Designing a minibinder against a cyanobacterial peptidase M15A domain

The target is a peptidase M15A C-terminal domain-containing protein from Cyanophyceae, possibly represented here by just one domain.

Target sequence: MDSKLIDWNNPNSNVSKYFKVYEVTNRDLRRIPPTQEIKDRVIRLALELDKIREQWNGPIGVTSWYRPPAINRQVGGVPNSQHLNGGAADIYPIGRDGVQFEQWLDQRWSMALGYGQRSGRGFTHVDLRSGRIRWDY

The binder is a helical miniprotein of 80 residues.

Starting sequence: MSILEILKETFYKAFDEERAEKLAKLLSKRVDPEFVKRFKKAVDNSNPDDDDYHQAFQEFYEIYLKNDPELQKEFFEIFD

Folding the sequences together gives this model.
């Protein structure tokens, strides 16, 4: 998806095949990506998530994606969170078992993944950092 | 409010209007009204970034979708 074709002010605009602007912004105007670099990372991650969506073959929801500094602080995010640069999302399988989804994703995600589901948080964190980085919450 | 209206409002928090309406129509006569009240409360009280509303969807899956493949198929088709 060309970032110039995305209407970031329209919650229903597509960022990618399966993901929409409201999933990035949580319908909060403060969470519209402010720079092209952040928009580009959001799109990069969305394209990777499209691949996961095709393989999982079931709907995937987003609890959190882009967090500007004020939002990241409010939710207790670490100061160098990858959510701050648009390259991280907290995701879950809509209408399916979250722990099983996380285990399945762990085997297929080559970049950074946080085990939120097995840590009792109800999401799996993924981000674009290279190397198979893994942690519990 | 009716079960249909409660479900519409609850799903709109998580999804676009079209999906929320389709989901509410699919489920309004197939779910226990007391579950719908608990589900709405859980979704409404969730912090989107700490996010317990996906746990509410996990409970929905366990009660209604896990052992009903016809309903599960209809549910998933709304997201295609």
């Amino acid at each position: 998806m060309d970032s110039k074709l995305i209407d970031w002010n329209n919650p229903n605009s597509n960022v990618s095949k399966y993901f929409k602007v409201y999933e990035v912004t949580n319908r909060d105007l403060r969470r519209i990506p402010p720079t092209q670099e952040i928009k580009d990372r959001v799109i990069r991650l969305a394209l990777e998530l499209d691949k996961i969506r095709e393989q999982w073959n079931g709907p995937i929801g987003v609890t959190s994606w882009y967090r500007p500094p004020a939002i990241n602080r409010q939710v207790g995010g670490v100061p160098n969170s990858q959510h701050l640069n648009g390259g991280a999302a907290d995701i879950y399988p809509i209408g399916r078992d979250g722990v099983q989804f996380e285990q399945w994703l762990d085997q297929r995600w080559s970049m950074a993944l946080g085990y939120g589901q097995r840590s009792g948080r109800g999401f799996t964190h993924v981000d674009l950092r290279s190397g198979r980085i893994r942690w519990d919450y | 409010m009716s079960i249909l209206e409660i479900l519409k409002e609850t799903f709109y928090k998580a999804f676009d209007e079209e999906r929320a309406e389709k989901l509410a129509k699919l489920l309004s006569k197939r779910v226990d009204p007391e579950f719908v009240k608990r589900f709405k409360k859980a979704v409404d009280n969730s912090n989107p970034d700490d996010d317990d509303y996906h746990q509410a969807f996990q409970e929905f899956y366990e009660i209604y979708l896990k052992n009903d493949p016809e309903l599960q198929k209809e549910f998933f088709e709304i997201f295609d």

The site on the target combines strand residues, including Thr63 and Tyr92, with loops around Arg27, Ile94 and Gly122. All structures and binding effects described here are inferred by computation, not observed in experiments. Each step modifies the incumbent, the best design so far, and is compared with it.

Q: What does Phe57Tyr do in the binder's fourth helix?

A: Expected binding hardly changes, and the incumbent stays. Phenylalanine only grazes target Tyr92 and Ile94. Tyrosine still grazes Tyr92, and its hydroxyl finds no partner.

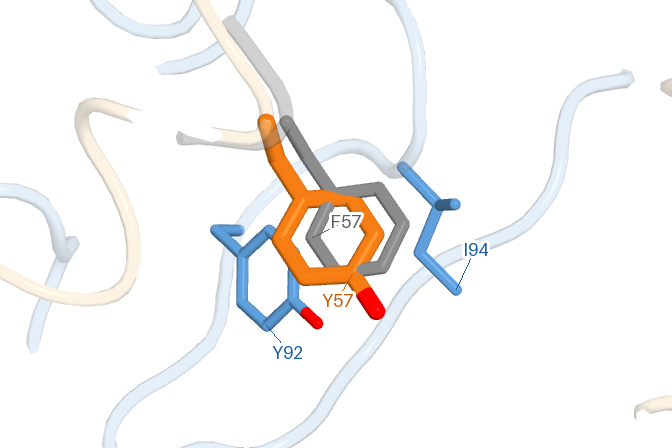
Phe57Tyr beside target Tyr92 and Ile94, with the old side chain gray, the new one orange and target residues blue. Each close-up shows one of several predicted models, with close polar atoms joined by dashes; some don't hold up in repeat predictions, and the text doesn't count them.

Q: How does Phe57Arg fare?

A: It is expected to be a stronger binder and becomes the incumbent. Arginine rests against target Tyr92 and hydrogen-bonds to the Gly122 backbone, while binder His54 gives up its own hold on those partners. A long side chain ending in hydrogen-bond donors seems suited to spanning strand and loop.

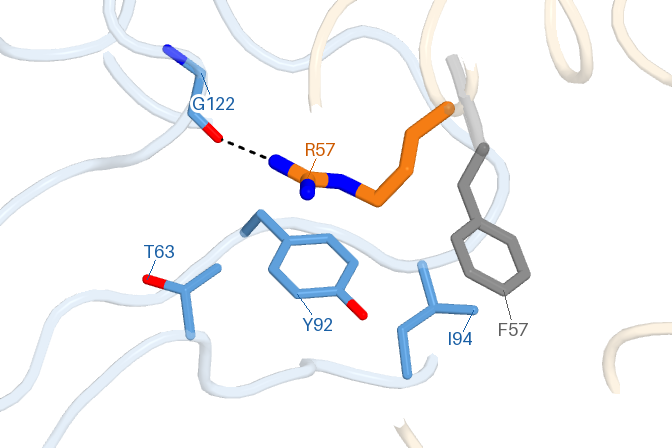
Phe57Arg with target Thr63, Tyr92, Ile94 and Gly122.

Q: What follows from Phe79Leu, in the fifth helix?

A: A much weaker binder is expected. Leucine touches target Pro59 and Ile94 just as phenylalanine does, though it may cover them less fully. Farther off, binder Tyr12 loses a hydrogen bond to target Arg27, and binder Asp16 its salt bridge to Lys20.

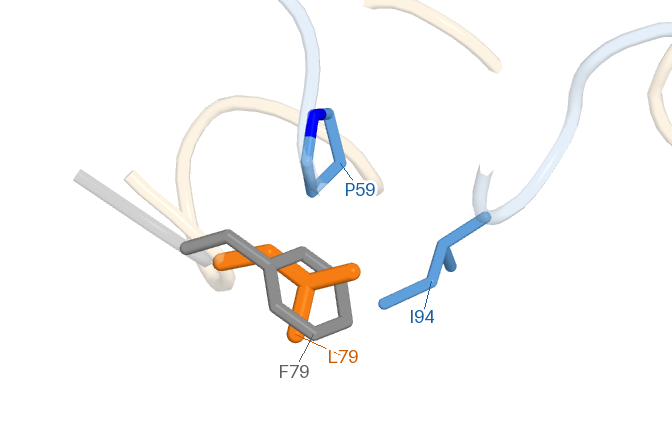
Phe79Leu with target Pro59 and Ile94.

Q: What about Arg57Trp?

A: This design is expected to bind much more weakly. Tryptophan lies against target Tyr92 and Ile94 but lacks arginine's bond to Gly122. Added hydrophobic contact apparently cannot compensate, even though binder His54 regains its bond to that backbone.

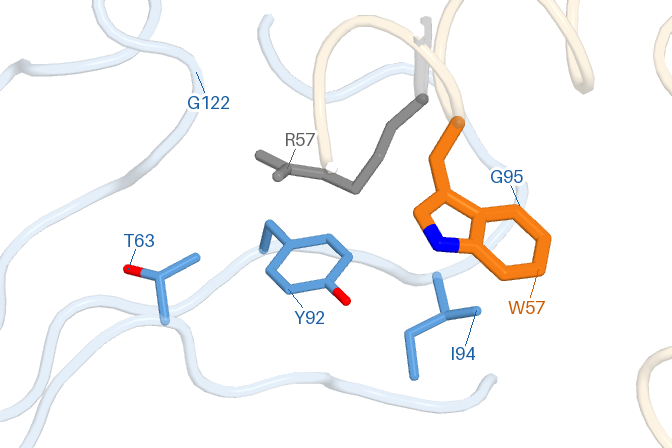
Arg57Trp with target Tyr92, Ile94 and Gly122.

Q: How do Arg19Ile and Tyr61Asp act together?

A: The pair is expected to make a far weaker binder. In the second helix, Arg19 only brushes target Tyr22, and isoleucine makes no lasting contact. In the fourth, Tyr61 covers target Gly95, Arg96 and Asp97, whereas aspartate touches and hydrogen-bonds to Gly95 alone. Lost coverage may matter, but the substitutions' effects cannot be separated.

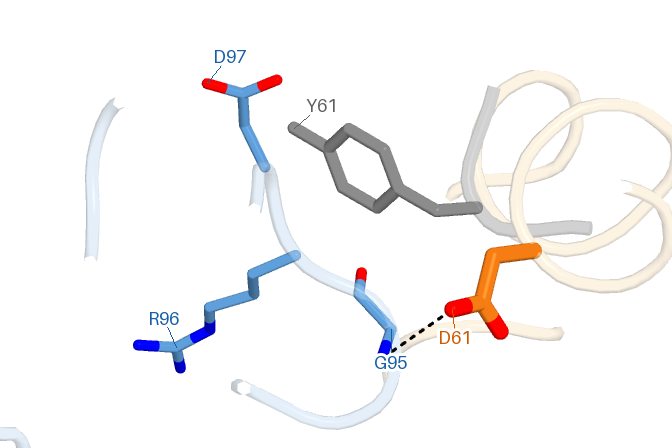
Tyr61Asp with target Gly95, Arg96 and Asp97.

Q: Where does His54Asn, in the fourth helix, lead?

A: To what is expected to be a much stronger binder, the new incumbent. Histidine leans on target Arg121 and Gly122, while the smaller asparagine sits against Thr63. Binder Asp49 gains a backbone hydrogen bond with Thr63, binder Gln58 meets Gly122, and binder Tyr61 bonds to the Asp97 backbone. The smaller residue may let its neighbors settle closer.

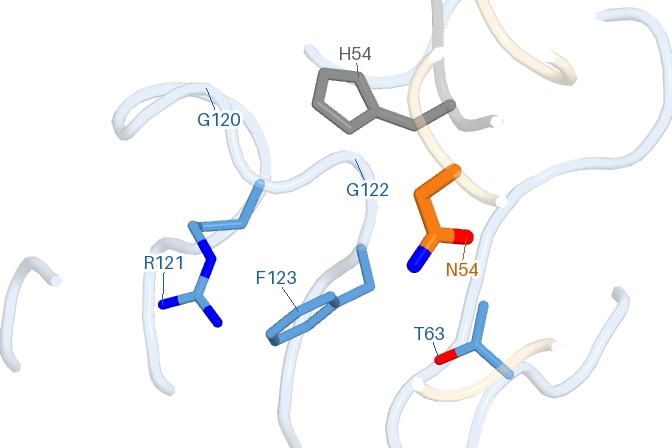
His54Asn with target Thr63, Arg121 and Gly122.

Q: What happens with Tyr61Gly?

A: Expected binding becomes far weaker. The packing along target Gly95, Arg96 and Asp97 disappears, together with the hydrogen bond to Asp97. This loop probably favors a broad ring, and glycine may also loosen the binder's helix.

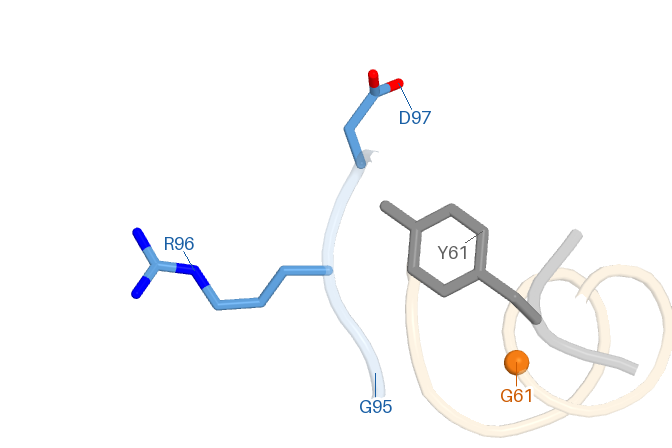
Tyr61Gly with target Gly95, Arg96 and Asp97.

Q: How does Arg57Lys compare?

A: It is expected to be a much weaker binder. Lysine keeps the charge and the contact with target Tyr92 but misses the Gly122 bond, and binder Pro48 and Asp49 lose their contacts with Thr63. Arginine's reach and hydrogen-bonding geometry appear to matter beyond its charge.

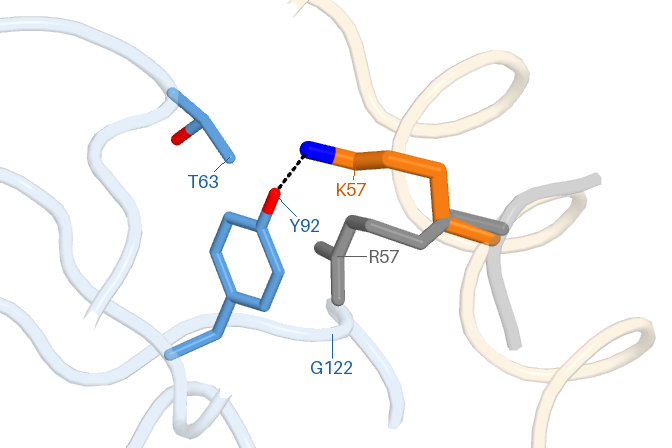
Arg57Lys with target Thr63, Tyr92 and Gly122.

Q: And Arg57Pro?

A: A far weaker binder is expected here. Proline keeps no lasting contact with the target and may distort the helix. Binder Asn54 takes up Tyr92 and Gly122, seemingly without making good the loss.

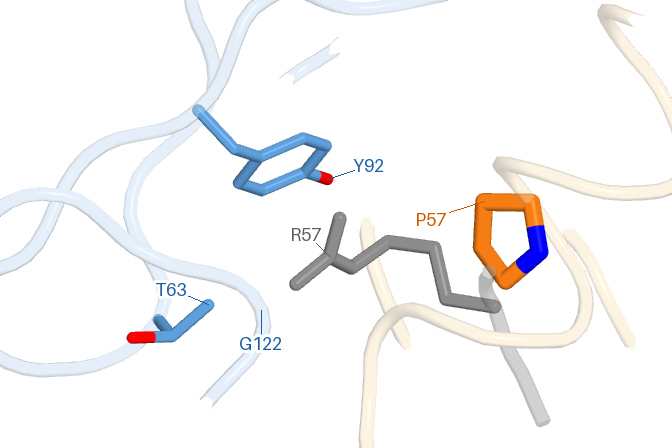
Arg57Pro with target Thr63, Tyr92 and Gly122.

Q: What does Asp49Ala do in the loop before the fourth helix?

A: The result is expected to bind far more weakly. Aspartate forms a salt bridge with target Arg31, hydrogen-bonds to Ser64 and the Thr63 backbone, and rests on Val75. Alanine merely skims Val75, suggesting that a polar anchor has gone.

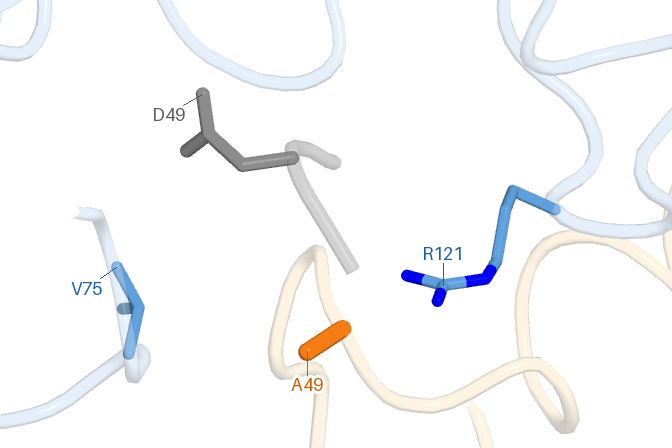
Asp49Ala with target Val75 and Arg121, the old binder overlaid on the new pose.

Q: What comes of Asp49Ser?

A: It is expected to be a weaker binder. Serine can form hydrogen bonds, but it is short and uncharged. It keeps none of aspartate's contacts and only brushes target Arg121. The contacts do not explain why it costs less than alanine.

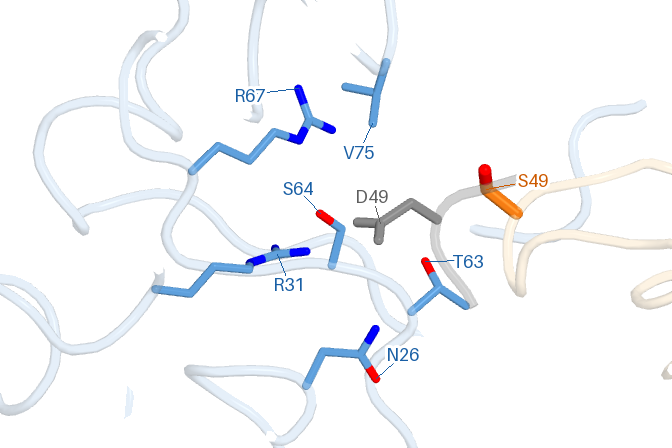
Asp49Ser with target Arg31, Thr63, Ser64 and Val75.

Q: What is the effect of Tyr12Phe, in the first helix?

A: The design is expected to bind about equally well, so the incumbent remains. Phenylalanine preserves the packing and backbone hydrogen bond with target Arg27. The bond from tyrosine's hydroxyl goes, and seems to contribute little.

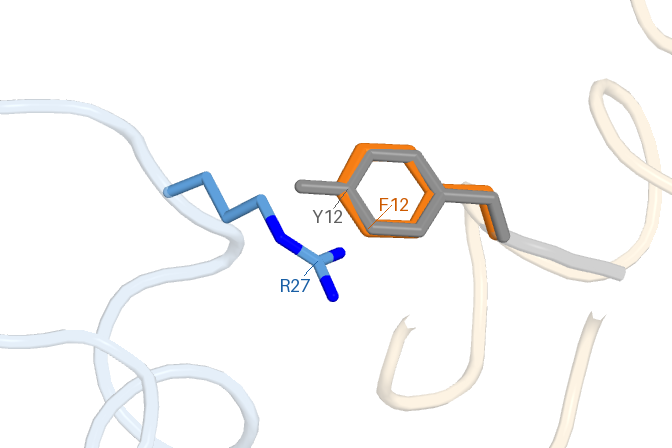
Tyr12Phe with target Arg27.

Q: How does Asp49Asn turn out?

A: Much weaker binding is expected. Asparagine resembles aspartate in shape, yet loses target Arg31, Thr63, Ser64 and Val75 and just grazes Arg121. Along with alanine and serine, this suggests that negative charge holds the loop in place.

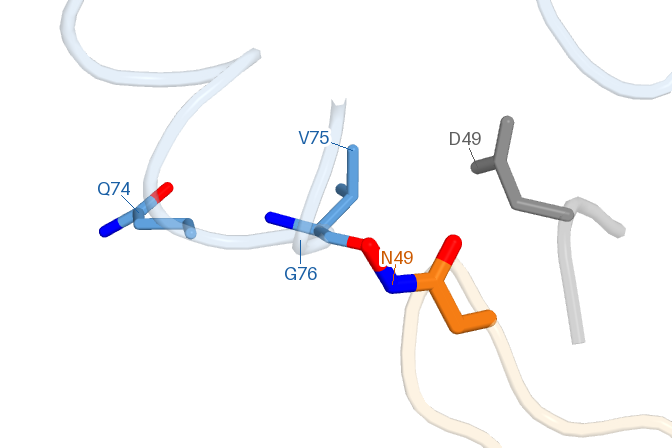
Asp49Asn with target Gln74, Val75 and Gly76, the old binder overlaid on the new pose.

Q: What about Phe79Tyr?

A: It is expected to be a far weaker binder. The ring still meets target Pro59 and Ile94, so the contacts offer no explanation. Given the leucine result, this nonpolar patch may be sensitive to both shape and polarity.

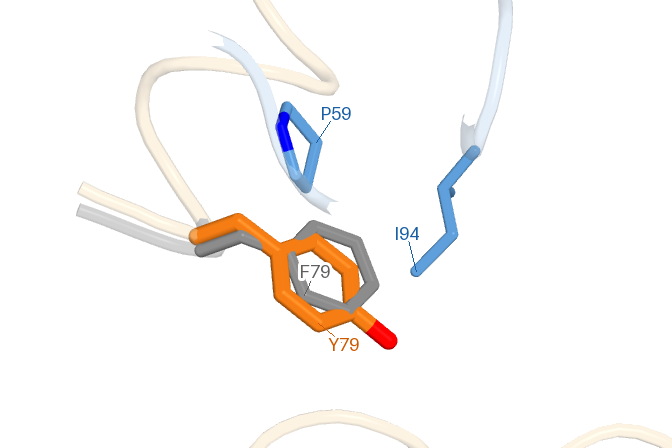
Phe79Tyr with target Pro59 and Ile94.

Q: What does Asp51Pro do near the start of the fourth helix?

A: It gives what is expected to be a much weaker binder. Aspartate pairs with the positive charge of target Arg121, while proline makes no lasting contact. The missing salt bridge is a likely cause, though a constrained backbone could contribute.

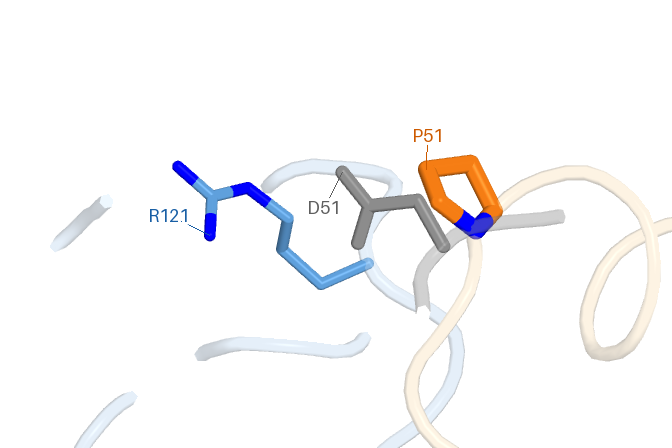
Asp51Pro with target Arg121.

Q: How do Phe15Tyr and Leu65Ile fare together?

A: A stronger binder is expected, and both substitutions enter the incumbent. In the loop after the first helix, Tyr15 keeps phenylalanine's contacts with target Arg27 and Ile94, and adds packing and a hydrogen bond with Tyr92. In the fourth helix, Ile65 rests on target Gly95, which leucine only skims. Either or both could account for the gain.

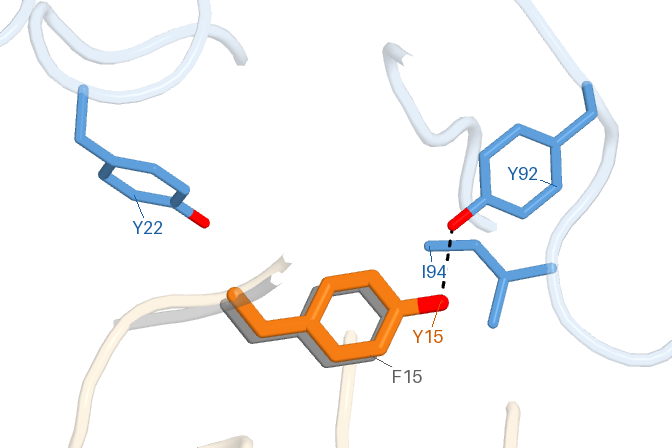
Phe15Tyr with target Tyr22, Tyr92 and Ile94.

Q: What follows from Phe75Ile, in the fifth helix?

A: This design is expected to be a stronger binder and becomes the incumbent. Both side chains lie against target Ile94 and Gly95. The compact, branched isoleucine may fit better, but the contacts do not show why.

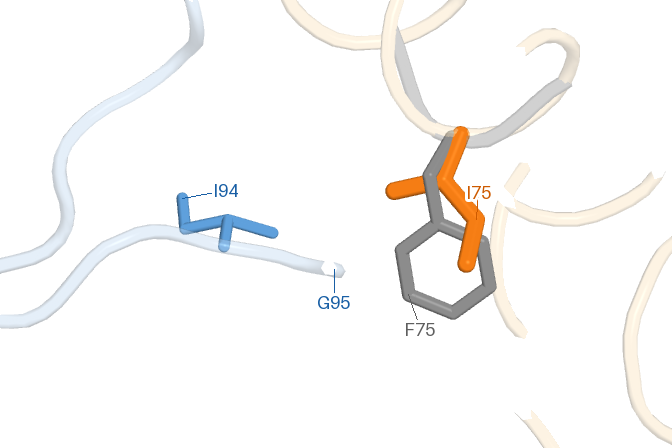
Phe75Ile with target Ile94 and Gly95.

Q: Which design is best overall?

A: The one carrying Phe15Tyr, His54Asn, Phe57Arg, Leu65Ile and Phe75Ile. It is expected to be a much stronger binder than the starting design, and its interface is modelled with confidence.

Final sequence: MSILEILKETFYKAYDEERAEKLAKLLSKRVDPEFVKRFKKAVDNSNPDDDDYNQARQEFYEIYIKNDPELQKEIFEIFD

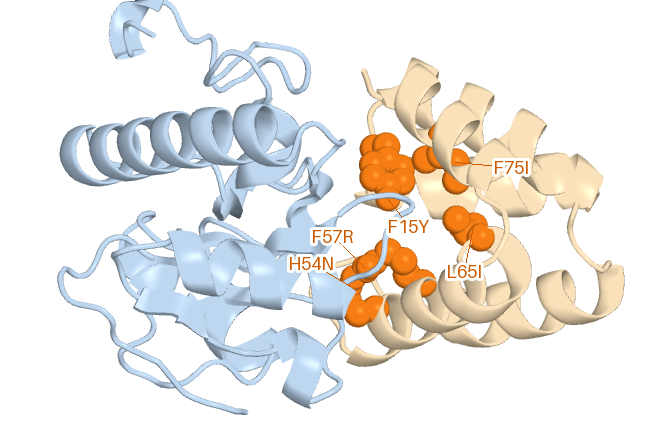
The final complex, with the target pale blue, the binder pale orange and side chains that differ from the start as orange spheres.

Q: What does this target want from a binder?

A: The predictions favor a polar center, with binder Asp49 and Asp51 pairing with target Arg31 and Arg121, Asn54 against Thr63, and Arg57 linking Tyr92 to the Gly122 backbone. Beside it, they favor close packing by binder Tyr61 along the target's Gly95 to Asp97 loop, Ile75 on Ile94 and Gly95, and Phe79 on Pro59 and Ile94. Binder Tyr15 and Ile65 are supported as a pair, and either tyrosine or phenylalanine serves at position 12.

They disfavor removing the charge at binder position 49, placing proline at 51 or stripping the ring from 61, and none of the alternatives tried matches Arg57 or Phe79. Even conservative substitutions, such as lysine at 57 or tyrosine at 79, are predicted to cost a great deal.